# Reading an Exonuclease Surface, One Mutation at a Time

The feature that stands out on this target's surface is a single glutamate. It sits on a helix, bordered by leucine, alanine and tyrosine, so it offers a binder one negative charge in largely greasy surroundings. The target is a 3'-5' exonuclease from Gammaproteobacteria, an enzyme that trims nucleic acids from the 3' end, and the sequence below may be just one domain of it.

Target sequence: MAVDLETSSLSTADGEILSAGWVALDNQQILLHTAQHHLIAAENSVGQSAAIHHLRDCDLLAGKHTQTLLEALLEAAQGRVLLFHNASLDMAFLNQLCQNLCGTDLLLPYEDTLVNEKQKLTHQGKVIAQGDLTLAECRNRYHLPYYAGHNALNDALATAELYAAQQSHARSNT

Starting binder: MSRFRRYLAKLGPEELTQTIEFVKNRFILLRDAYAEVKSEAPGDTERLAQLQDFIDAAAEHVREI

This is the structural model for those sequences.
């Protein structure tokens, strides 16, 4: 299942998850009926309860939205391996979320299209320059088009297509 | 009703318009990529088959809007 997060920061210390998107694939086929997009907007103020509990309204709202996100992700991920492009940031945020809500890391299996591409280029004896492993640049090597208007679902779709292309190319070279 | 159709029903007017434009543009962009590969590397039948699978999936999305 391809997953992408949009965050307010590159650091979990002061960053928040703003949205999440995912789509499943089986045998390199993208299952578009599984596509989900979760917006974690801080639009709702719960202003009067914060004075009673010494909690900020945004902290309470973020807790409810992030719990709903984690539950939806875990349900959608049943029987599936997670898939990211450059998993380190997204997994850091998901692990922080899971620690805060469940007291443990996410502990789900995952693959990374950046790692797959890096391994392929290294096996071909190519030197990897800065920017060669971006989602757009990896996709370009497989003749996949650039998708404008980035959101988490669009980038999850782009990651899923890249993964399918990587797996097909690997079979052709074996 | 498909889950994608239910997702569309939850969107505000601006987000719905942007999502419809993305679904249509993805379909067009994948067809253009197929045509480019067919012109420049017609013997790359595995690439062409893969792009056709992506086009078919994108066309299914277009039918739902």
């Amino acid at each position: 299942m391809a997953v992408d997060l949009e965050t307010s920061s590159l650091s979990t210390a002061d960053g928040e998850i703003l949205s999440a998107g995912w789509v499943a694939l089986d045998n390199q086929q993208i299952l578009l009926h599984t596509a989900q997009h979760h917006l974690i907007a801080a639009e709702n103020s719960v202003g009067q309860s914060a004075a009673i509990h010494h909690l900020r309204d945004c902290d309470l709202l973020a807790g409810k939205h992030t719990q709903t996100l984690l539950e939806a992700l875990l349900e959608a991920a049943q029987g599936r391996v997670l898939l990211f492009h450059n998993a380190s940031l997204d997994m850091a945020f998901l692990n922080q979320l899971c620690q805060n809500l469940c007291g443990t890391d996410l502990l789900l299996p995952y693959e990374d299209t950046l790692v797959n591409e890096k391994q392929k280029l290294t096996h071909q004896g190519k030197v990897i320059a800065q920017g060669d492993l971006t989602l757009a640049e990896c996709r370009n090597r497989y003749h996949l088009p650039y998708y404008a208007g980035h959101n988490a679902l669009n980038d999850a779709l782009a990651t899923a297509e890249l993964y399918a292309a990587q797996q097909s190319h690997a079979r052709s070279n074996t | 009703m498909s889950r994608f159709r239910r997702y569309l029903a939850k969107l505000g007017p601006e987000e719905l318009t942007q999502t419809i434009e993305f679904v249509k543009n993805r379909f067009i962009l994948l067809r253009d990529a197929y045509a480019e590969v067919k012109s420049e590397a017609p013997g790359d039948t595995e690439r062409l088959a893969q792009l056709q699978d992506f086009i078919d999936a994108a066309a299914e999305h277009v039918r739902e809007i």

The glutamate is the target's E161, and the binder's R26 forms a salt bridge with it. The binder is a 65-residue minibinder with three helices; the second and third supply the starting contacts. Every structure here is predicted, and every verdict on binding is computed from those predictions, not measured. Each round mutates the working design, which is replaced only when a variant is predicted to do better.

## Round 1: F54L

The binder's F54, on helix 3, packs against the target's L144, E161 and A164. Leucine keeps the greasy character but drops the ring. Give a verdict on F54L: tighter, looser, or same binding?

Looser, by prediction, and plainly so. The working design stays. The model settles on no reliable placement for the variant, so its new contacts can't be read. A likely reason is that leucine, smaller and without a ring, fills less of the space beside L144 and A164.

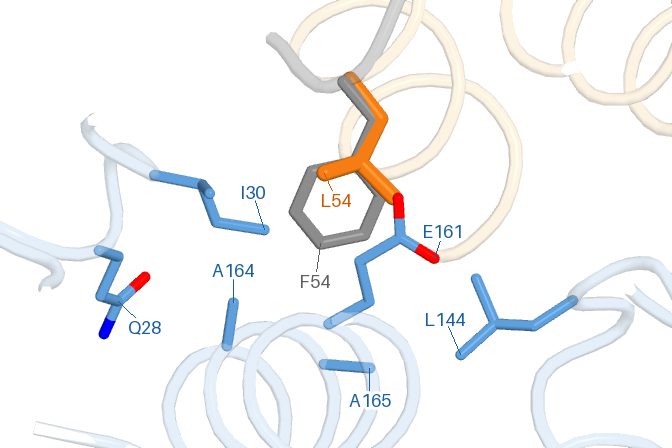
F54L, with the old side chain gray, the new one orange and the target's Q28, I30, L144, E161, A164 and A165 blue. Throughout, dashed lines are the polar contacts of just the one model drawn; the text goes by what most predictions agree on, which may be fewer bonds.

## Round 2: R26I/E46Q/Q50A

Three binder residues change. R26 packs on the target's Y147 and bridges to E161; E46 hydrogen-bonds to S172; Q50 hydrogen-bonds to the backbone of A164 and packs on A165. Would R26I/E46Q/Q50A be a step backward for this binder?

Yes, binding is predicted to worsen by a wide margin, and the working design is kept. The variant's pose is too uncertain to show which contacts survive. Isoleucine has no charge to offer E161, which probably hurts, but the three mutations can't be separated here.

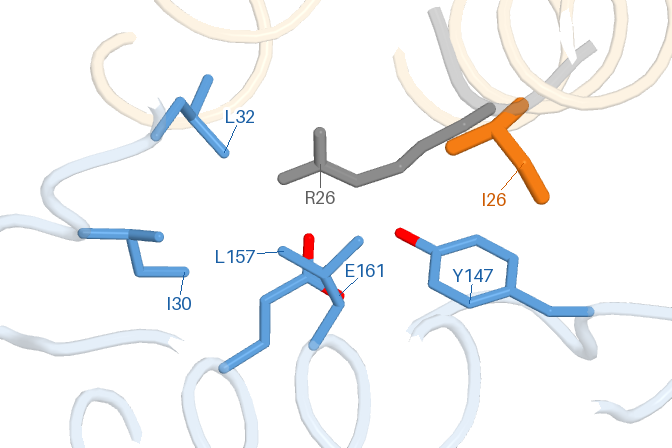
R26I laid onto the earlier design's pose, near the target's I30, L32, Y147, L157 and E161.

## Round 3: A58I

A58, on the binder's helix 3, makes no steady contact with the target. Isoleucine adds bulk and grease. In terms of binding, is the A58I variant an improvement or a regression over the working design?

A regression, according to the prediction, and a plain one; the working design carries on. The predicted complex is not dependable enough to list new contacts. Since the alanine touched nothing steadily, the contacts don't explain the loss.

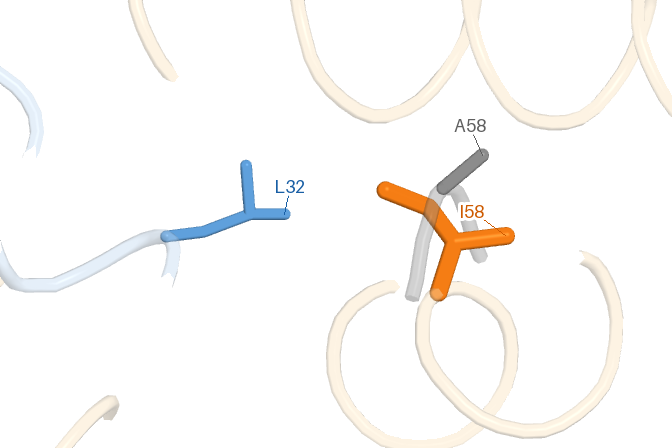
A58I, with the target's L32.

## Round 4: F54G

Back to F54, which packs on the target's L144, E161 and A164. Glycine removes the side chain altogether. Is it correct to say that the F54G variant outperforms the working design in binding the target?

Incorrect; it is predicted to fall far behind, and the working design is unchanged. No trustworthy arrangement emerges for the variant. The simplest inference is that glycine leaves nothing to cover the surface the phenylalanine packed against.

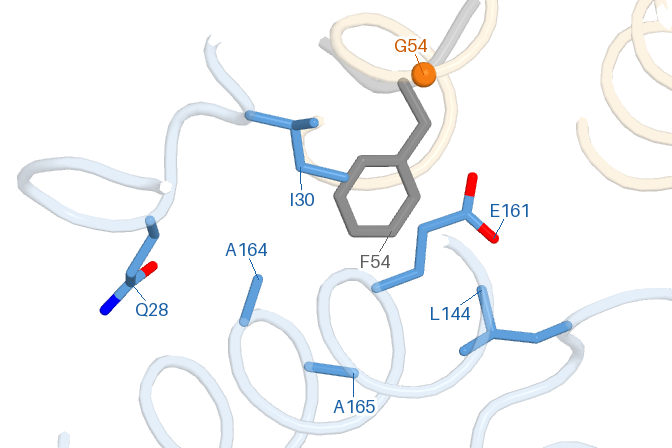
F54G laid onto the earlier design's pose, near the target's Q28, I30, L144, E161, A164 and A165.

## Round 5: V37T/Q50M/A58M

V37, on helix 2, packs on the target's H143. Q50 hydrogen-bonds to the backbone of A164 and packs on A165, while A58 has no steady contact. Give a verdict on V37T/Q50M/A58M: tighter, looser, or same binding?

Much looser, the model predicts, so the working design holds its place. The variant's contacts stay unresolved. Methionine can't replace glutamine's hydrogen bond through its side chain, which may contribute, but the blame can't be divided among the three.

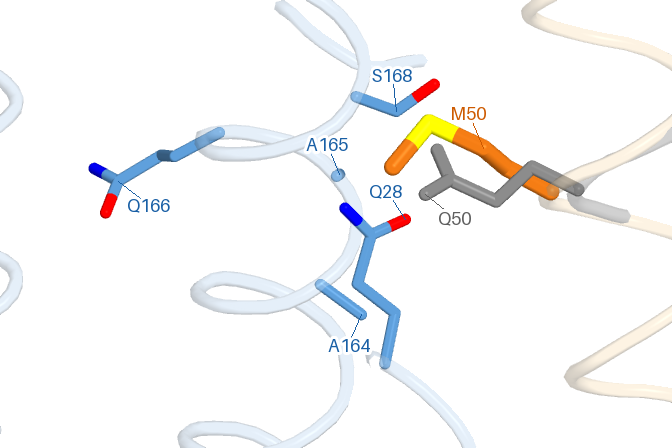
Q50M laid onto the earlier design's pose, near the target's Q28, A164, A165, Q166 and S168.

## Round 6: F54M

Methionine now takes the place of F54, whose ring packs on the target's L144, E161 and A164. It is greasy and fairly long, but flexible and not aromatic. Would F54M be a step backward for this binder?

Yes, a large one by prediction, and the working design remains. Again the pose is too doubtful to give contacts. Leucine, glycine and methionine have all lost here, which suggests that the broad, rigid ring matters, not just greasiness.

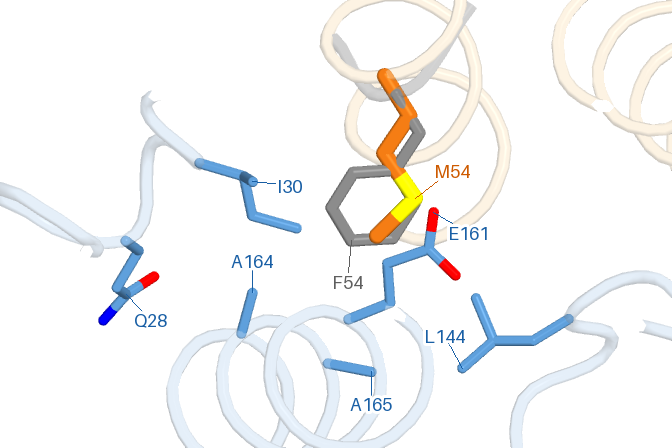
F54M, with the target's Q28, I30, L144, E161, A164 and A165.

## Round 7: L29V

The binder's L29, on helix 2, packs on the target's P145 and Y147. Valine is also greasy, but shorter. In terms of binding, is the L29V variant an improvement or a regression over the working design?

A regression, on the computed evidence, and a plain one. The working design is retained. The prediction doesn't commit to a pose, so the contacts are unknown. Valine probably reaches less far toward P145 and Y147.

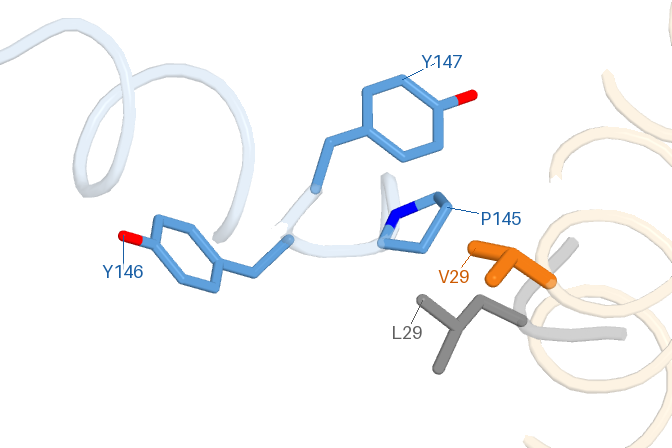
L29V, with the target's P145, Y146 and Y147.

## Round 8: F22V/R26Q/R47L

F22 packs on the target's Y147, N154 and L157. R26 packs on Y147 and bridges to E161. R47, on helix 3, packs on Y142 and H143. Is it correct to say that the F22V/R26Q/R47L variant outperforms the working design in binding the target?

Incorrect; it is predicted to underperform plainly, and the working design stands. The new interface can't be read with confidence. Glutamine is polar but uncharged, so the salt bridge to E161 can't form, though the other two mutations may share the blame.

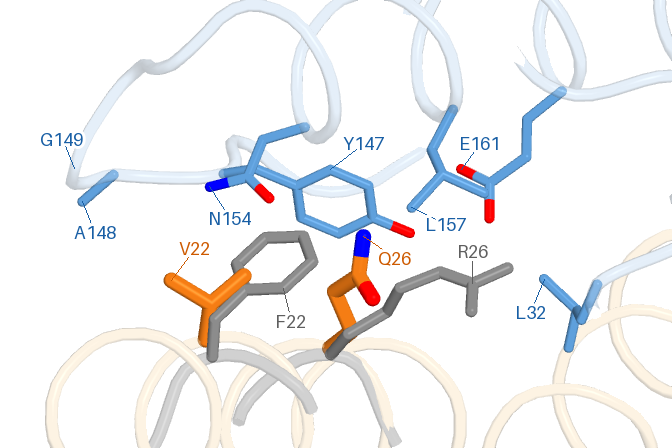
R26Q and F22V laid onto the earlier design's pose, near the target's L32, Y147, A148, G149, N154, L157 and E161.

## Round 9: R47S

R47 changes alone this time, from a long, charged residue packed on the target's Y142 and H143 to a small, polar serine. Give a verdict on R47S: tighter, looser, or same binding?

Much tighter, by prediction, and R47S becomes the working design. S47 itself makes only light contact with Y142, H143 and H169. Meanwhile the whole pose shifts: the binder's Y7 hydrogen-bonds to the backbone of the target's A35, D44 hydrogen-bonds to H143, and E46 packs on H169. The gain therefore seems to come from the new pose more than from anything serine touches.

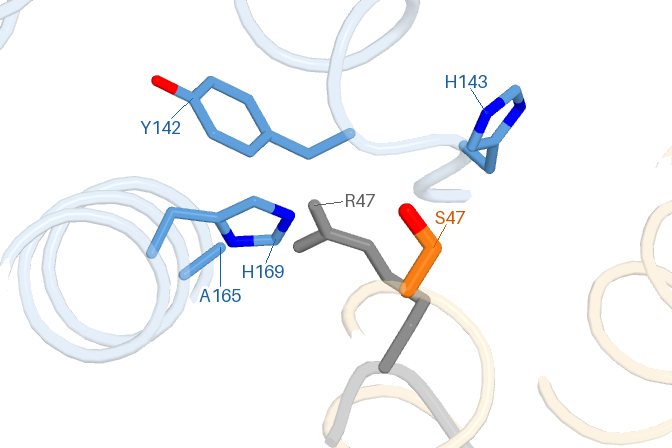
R47S, with the target's Y142, H143, A165 and H169.

## Round 10: L29R/F54M/H61A

On the working design, L29 packs on the target's P145 and Y147, F54 on L144, E161 and A164, and H61 on L32. Would L29R/F54M/H61A be a step backward for this binder?

Yes, binding is predicted to worsen greatly, and the working design stays. R29 still packs on P145 and Y147, and the binder's A33 gains P145. M54, however, loses A164, and A61 has only a slight touch on L32. The smaller alanine and the missing ring probably cover less surface, but no single mutation can be held responsible.

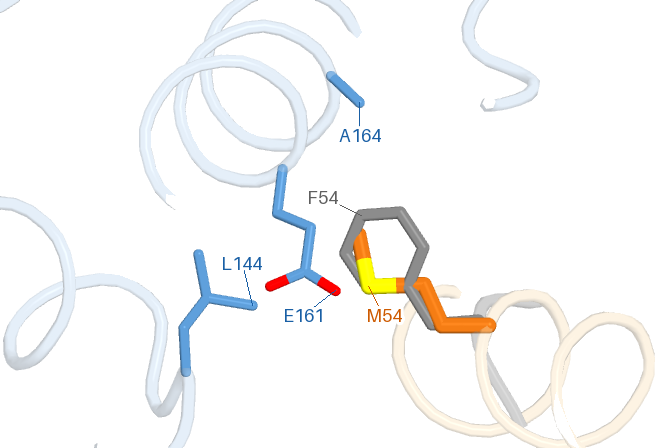
F54M, with the target's L144, E161 and A164.

## Round 11: E46L/Q50H/F54L

E46 packs on the target's H169 and S172, Q50 on A165, and F54 on L144, E161 and A164. In terms of binding, is the E46L/Q50H/F54L variant an improvement or a regression over the working design?

Neither; it is predicted to perform on par, so the working design is kept. L46 holds H169 and S172. H50 packs on Y142, A165 and H169, and hydrogen-bonds to H169 and to the backbone of Y142. L54 keeps only E161, and F22 loses N154, while the binder's L51 gains H143. The new contacts around H50 may offset those lost at position 54.

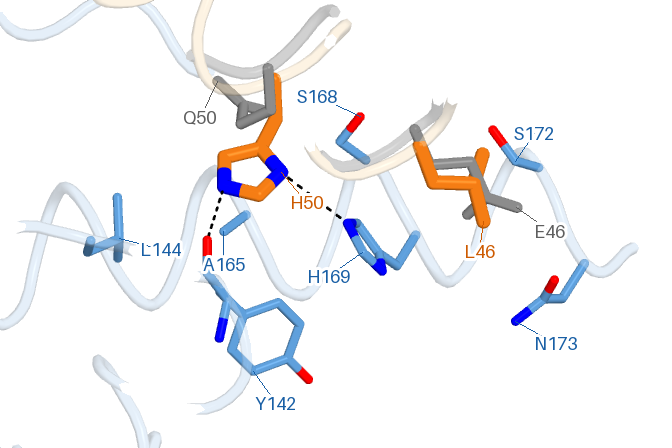
Q50H and E46L, with the target's Y142, L144, A165, S168, H169, S172 and N173.

## Round 12: R26L

R26 packs on the target's Y147 and forms the salt bridge with E161. Leucine is greasy and uncharged, and here it is the only mutation. Is it correct to say that the R26L variant outperforms the working design in binding the target?

Incorrect; the prediction puts it far behind, and the working design continues. Its pose is left undecided. With nothing else altered, the loss belongs to this position, most likely because leucine can't answer the charge on E161.

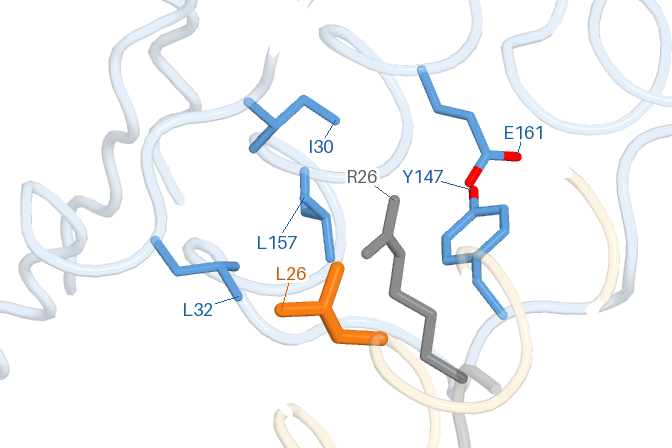
R26L, with the target's I30, L32, Y147, L157 and E161.

## Round 13: T19I/F22L/Q50F

T19, on helix 2, has no steady contact. F22 packs on the target's N154 and L157, and Q50 on A165. Give a verdict on T19I/F22L/Q50F: tighter, looser, or same binding?

Tighter, the model expects, by a plain margin, and this variant becomes the working design. F50 packs on A164, A165 and S168; L22 packs on L32, L153 and L157; I19 only grazes A35 and L153. Elsewhere, the binder's F4 reaches H33, and Q18 packs on and hydrogen-bonds to H37. In exchange, R26 gives up its packing on Y147, and D44 its hydrogen bond to H143. Wider greasy contact is a reasonable explanation, but the three mutations share the credit.

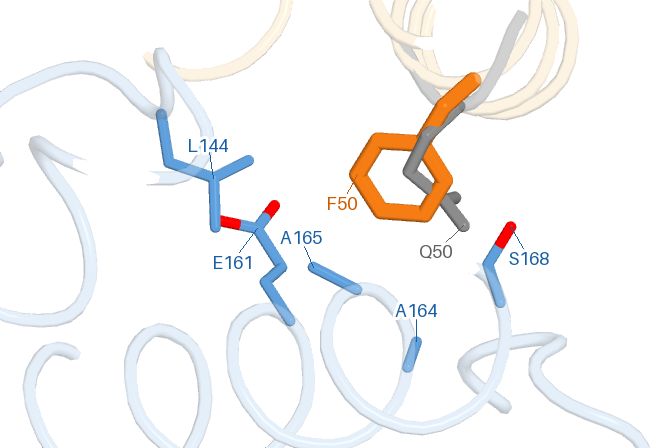
Q50F, with the target's L144, E161, A164, A165 and S168.

## Round 14: L30F/V37L/D44E

L30 packs on the target's P145, V37 packs on H143, and D44, in a loop, just brushes H143. Would L30F/V37L/D44E be a step backward for this binder?

No, more like standing still, by prediction; the working design is not replaced. F30 adds L144 and E161 to P145, L37 and E44 keep H143, and the binder's L51 gains H143. The added contacts bring no predicted benefit, and the contacts don't say why.

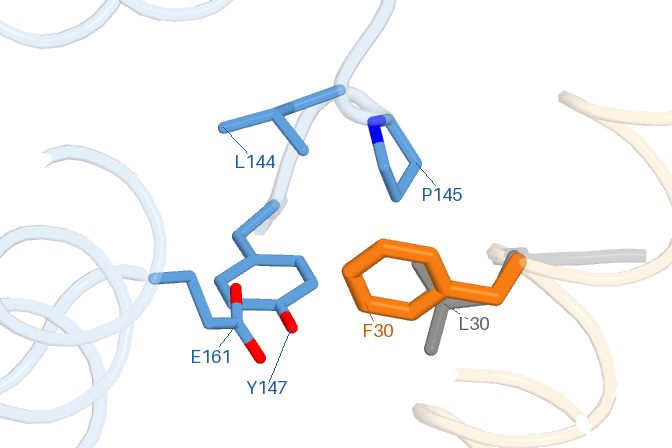
L30F, with the target's L144, P145, Y147 and E161.

## Round 15: L22W/F54R/H61F

L22 packs on the target's L32, L153 and L157, F54 on L144, E161 and A164, and H61 on L32. In terms of binding, is the L22W/F54R/H61F variant an improvement or a regression over the working design?

A regression, and a large one in the prediction; the working design stays. W22 loses L153 but hydrogen-bonds to N154, and F61 still packs on L32. R54 leaves its old partners and only skims Q28 and Q29. Swapping a ring for a charged chain at position 54 is a likely cause, though not an isolated one.

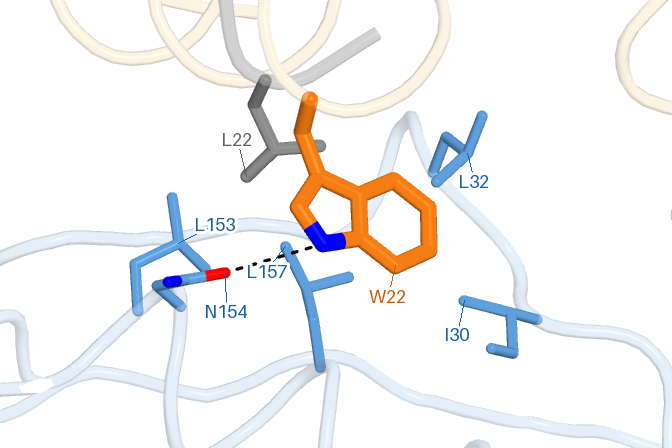
L22W, with the target's I30, L32, L153, N154 and L157.

## Round 16: L30A/A33Q/H61G

L30 and A33, both on helix 2, pack on the target's P145, and H61 packs on L32. Is it correct to say that the L30A/A33Q/H61G variant outperforms the working design in binding the target?

Incorrect; it is predicted to do far worse, and the working design is retained. A30 scarcely meets P145, Q33 turns to H143, and G61 has no steady contact. L22 also loses L32, and F54 loses A164. Smaller side chains at 30 and 61 probably leave surface uncovered, but the shares can't be told apart.

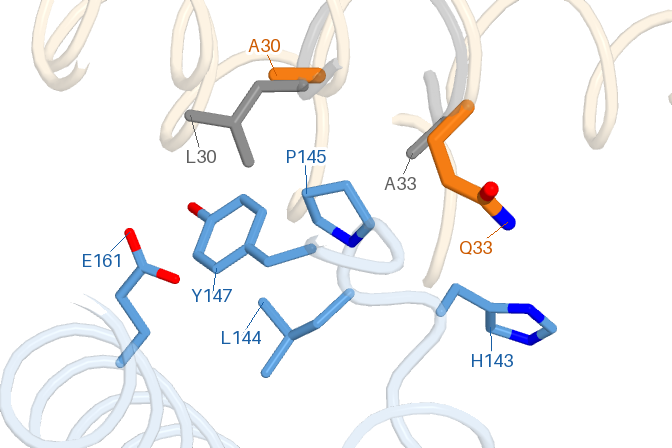
A33Q and L30A, with the target's H143, L144, P145, Y147 and E161.

## Round 17: R26L

The same mutation returns in a changed setting: R26 now packs on the target's L157 while keeping its salt bridge with E161. Give a verdict on R26L: tighter, looser, or same binding?

Far looser, by prediction, so the working design remains. The variant's position on the target is unclear. Leucine could still suit L157, yet the design suffers, which again points to the lost charge opposite E161.

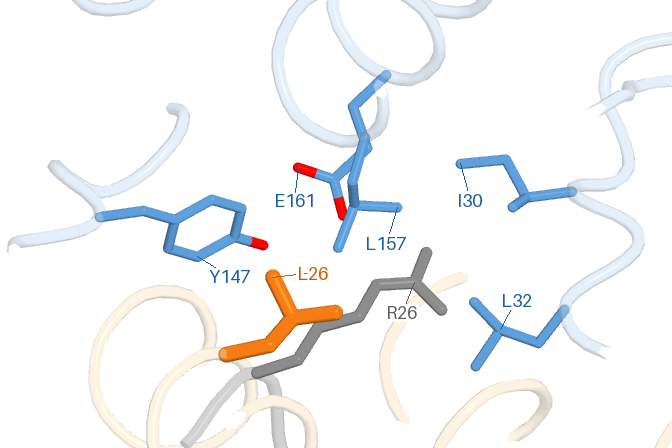
R26L laid onto the earlier design's pose, near the target's I30, L32, Y147, L157 and E161.

## Round 18: R3I/E14L/S47M

R3, on helix 1, packs on the target's H33. E14 has no steady contact, and S47 lightly touches H143 and H169. Would R3I/E14L/S47M be a step backward for this binder?

No, but no step forward either: binding is predicted to be about the same, and the working design is kept. I3 still packs on H33, L14 still touches nothing steadily, and M47 packs on Y142, H143 and A170. Those extra contacts earn no visible gain, and the contacts don't show why.

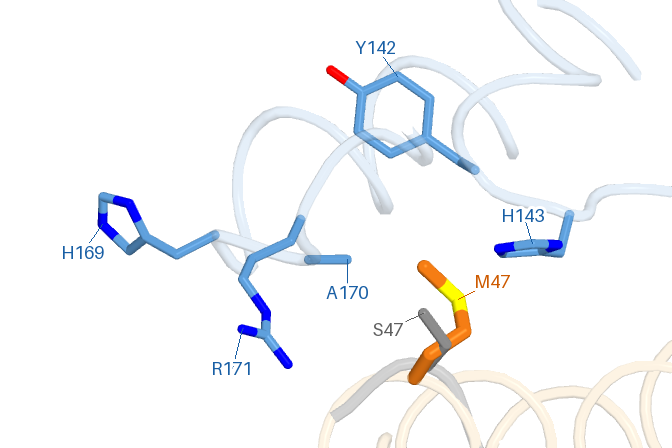
S47M, with the target's Y142, H143, H169, A170 and R171.

## Round 19: L22Q/R26K/L29F

L22 packs on the target's L32, L153 and L157, R26 packs on L157 and bridges to E161, and L29 packs on P145 and Y147. In terms of binding, is the L22Q/R26K/L29F variant an improvement or a regression over the working design?

A regression, predicted to be large, and the working design stands. No settled pose comes with it. Lysine keeps the positive charge, so charge alone doesn't explain the result; polar glutamine among the target's leucines is a plausible weakness, but the three changes can't be untangled.

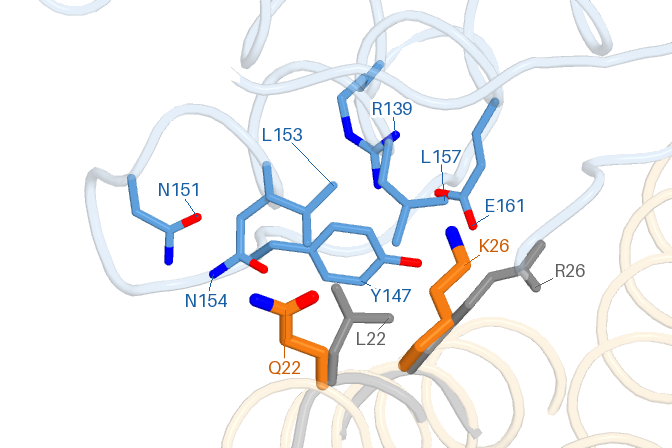
R26K and L22Q laid onto the earlier design's pose, near the target's R139, Y147, N151, L153, N154, L157 and E161.

## What this target wants from a binder

The best design overall is the one from round 13, carrying T19I, F22L, R47S and Q50F. It is predicted to bind far better than the start, though whether it binds at all is untested.

Final binder: MSRFRRYLAKLGPEELTQIIELVKNRFILLRDAYAEVKSEAPGDTESLAFLQDFIDAAAEHVREI

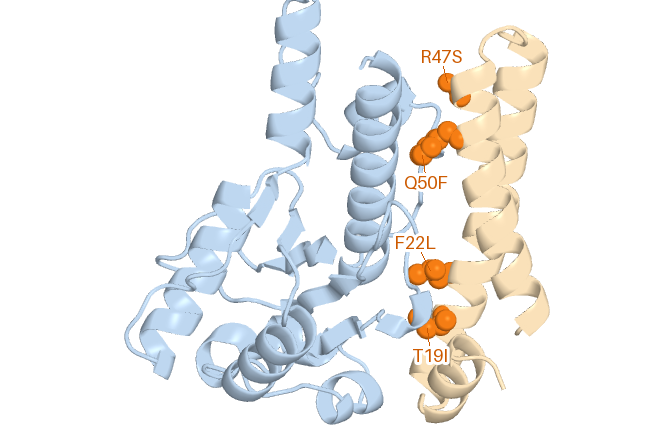
The whole final complex, target pale blue and binder pale orange, with the side chains that differ from the start as orange spheres.

The predictions favor keeping arginine at binder position 26, facing the target's E161. Leucine alone fails there twice; isoleucine, glutamine and lysine fail only in company, so the case against them is weaker. Position 54 favors phenylalanine against L144, E161 and A164. Leucine, methionine and glycine each lose when tried alone, although leucine breaks even alongside E46L and Q50H.

Leucine suits position 29, beside P145 and Y147, where valine alone falls short. Leucine at 22 and phenylalanine at 50 extend the greasy contact, toward L32, L153 and L157 and toward A164, A165 and S168, but they arrived together with T19I. Position 30 accepts leucine or, in company, phenylalanine; alanine there appears only in a losing group. H61 covers L32, and every group that changes it loses.

Position 47 favors a small serine over arginine, and methionine is tolerated in company. Position 58 is best left as alanine, since isoleucine alone does harm.

In short, the predictions favor a well-filled greasy face built around one arginine. They warn against removing that arginine, trimming the side chains that pack, or assuming that more contacts always mean tighter binding.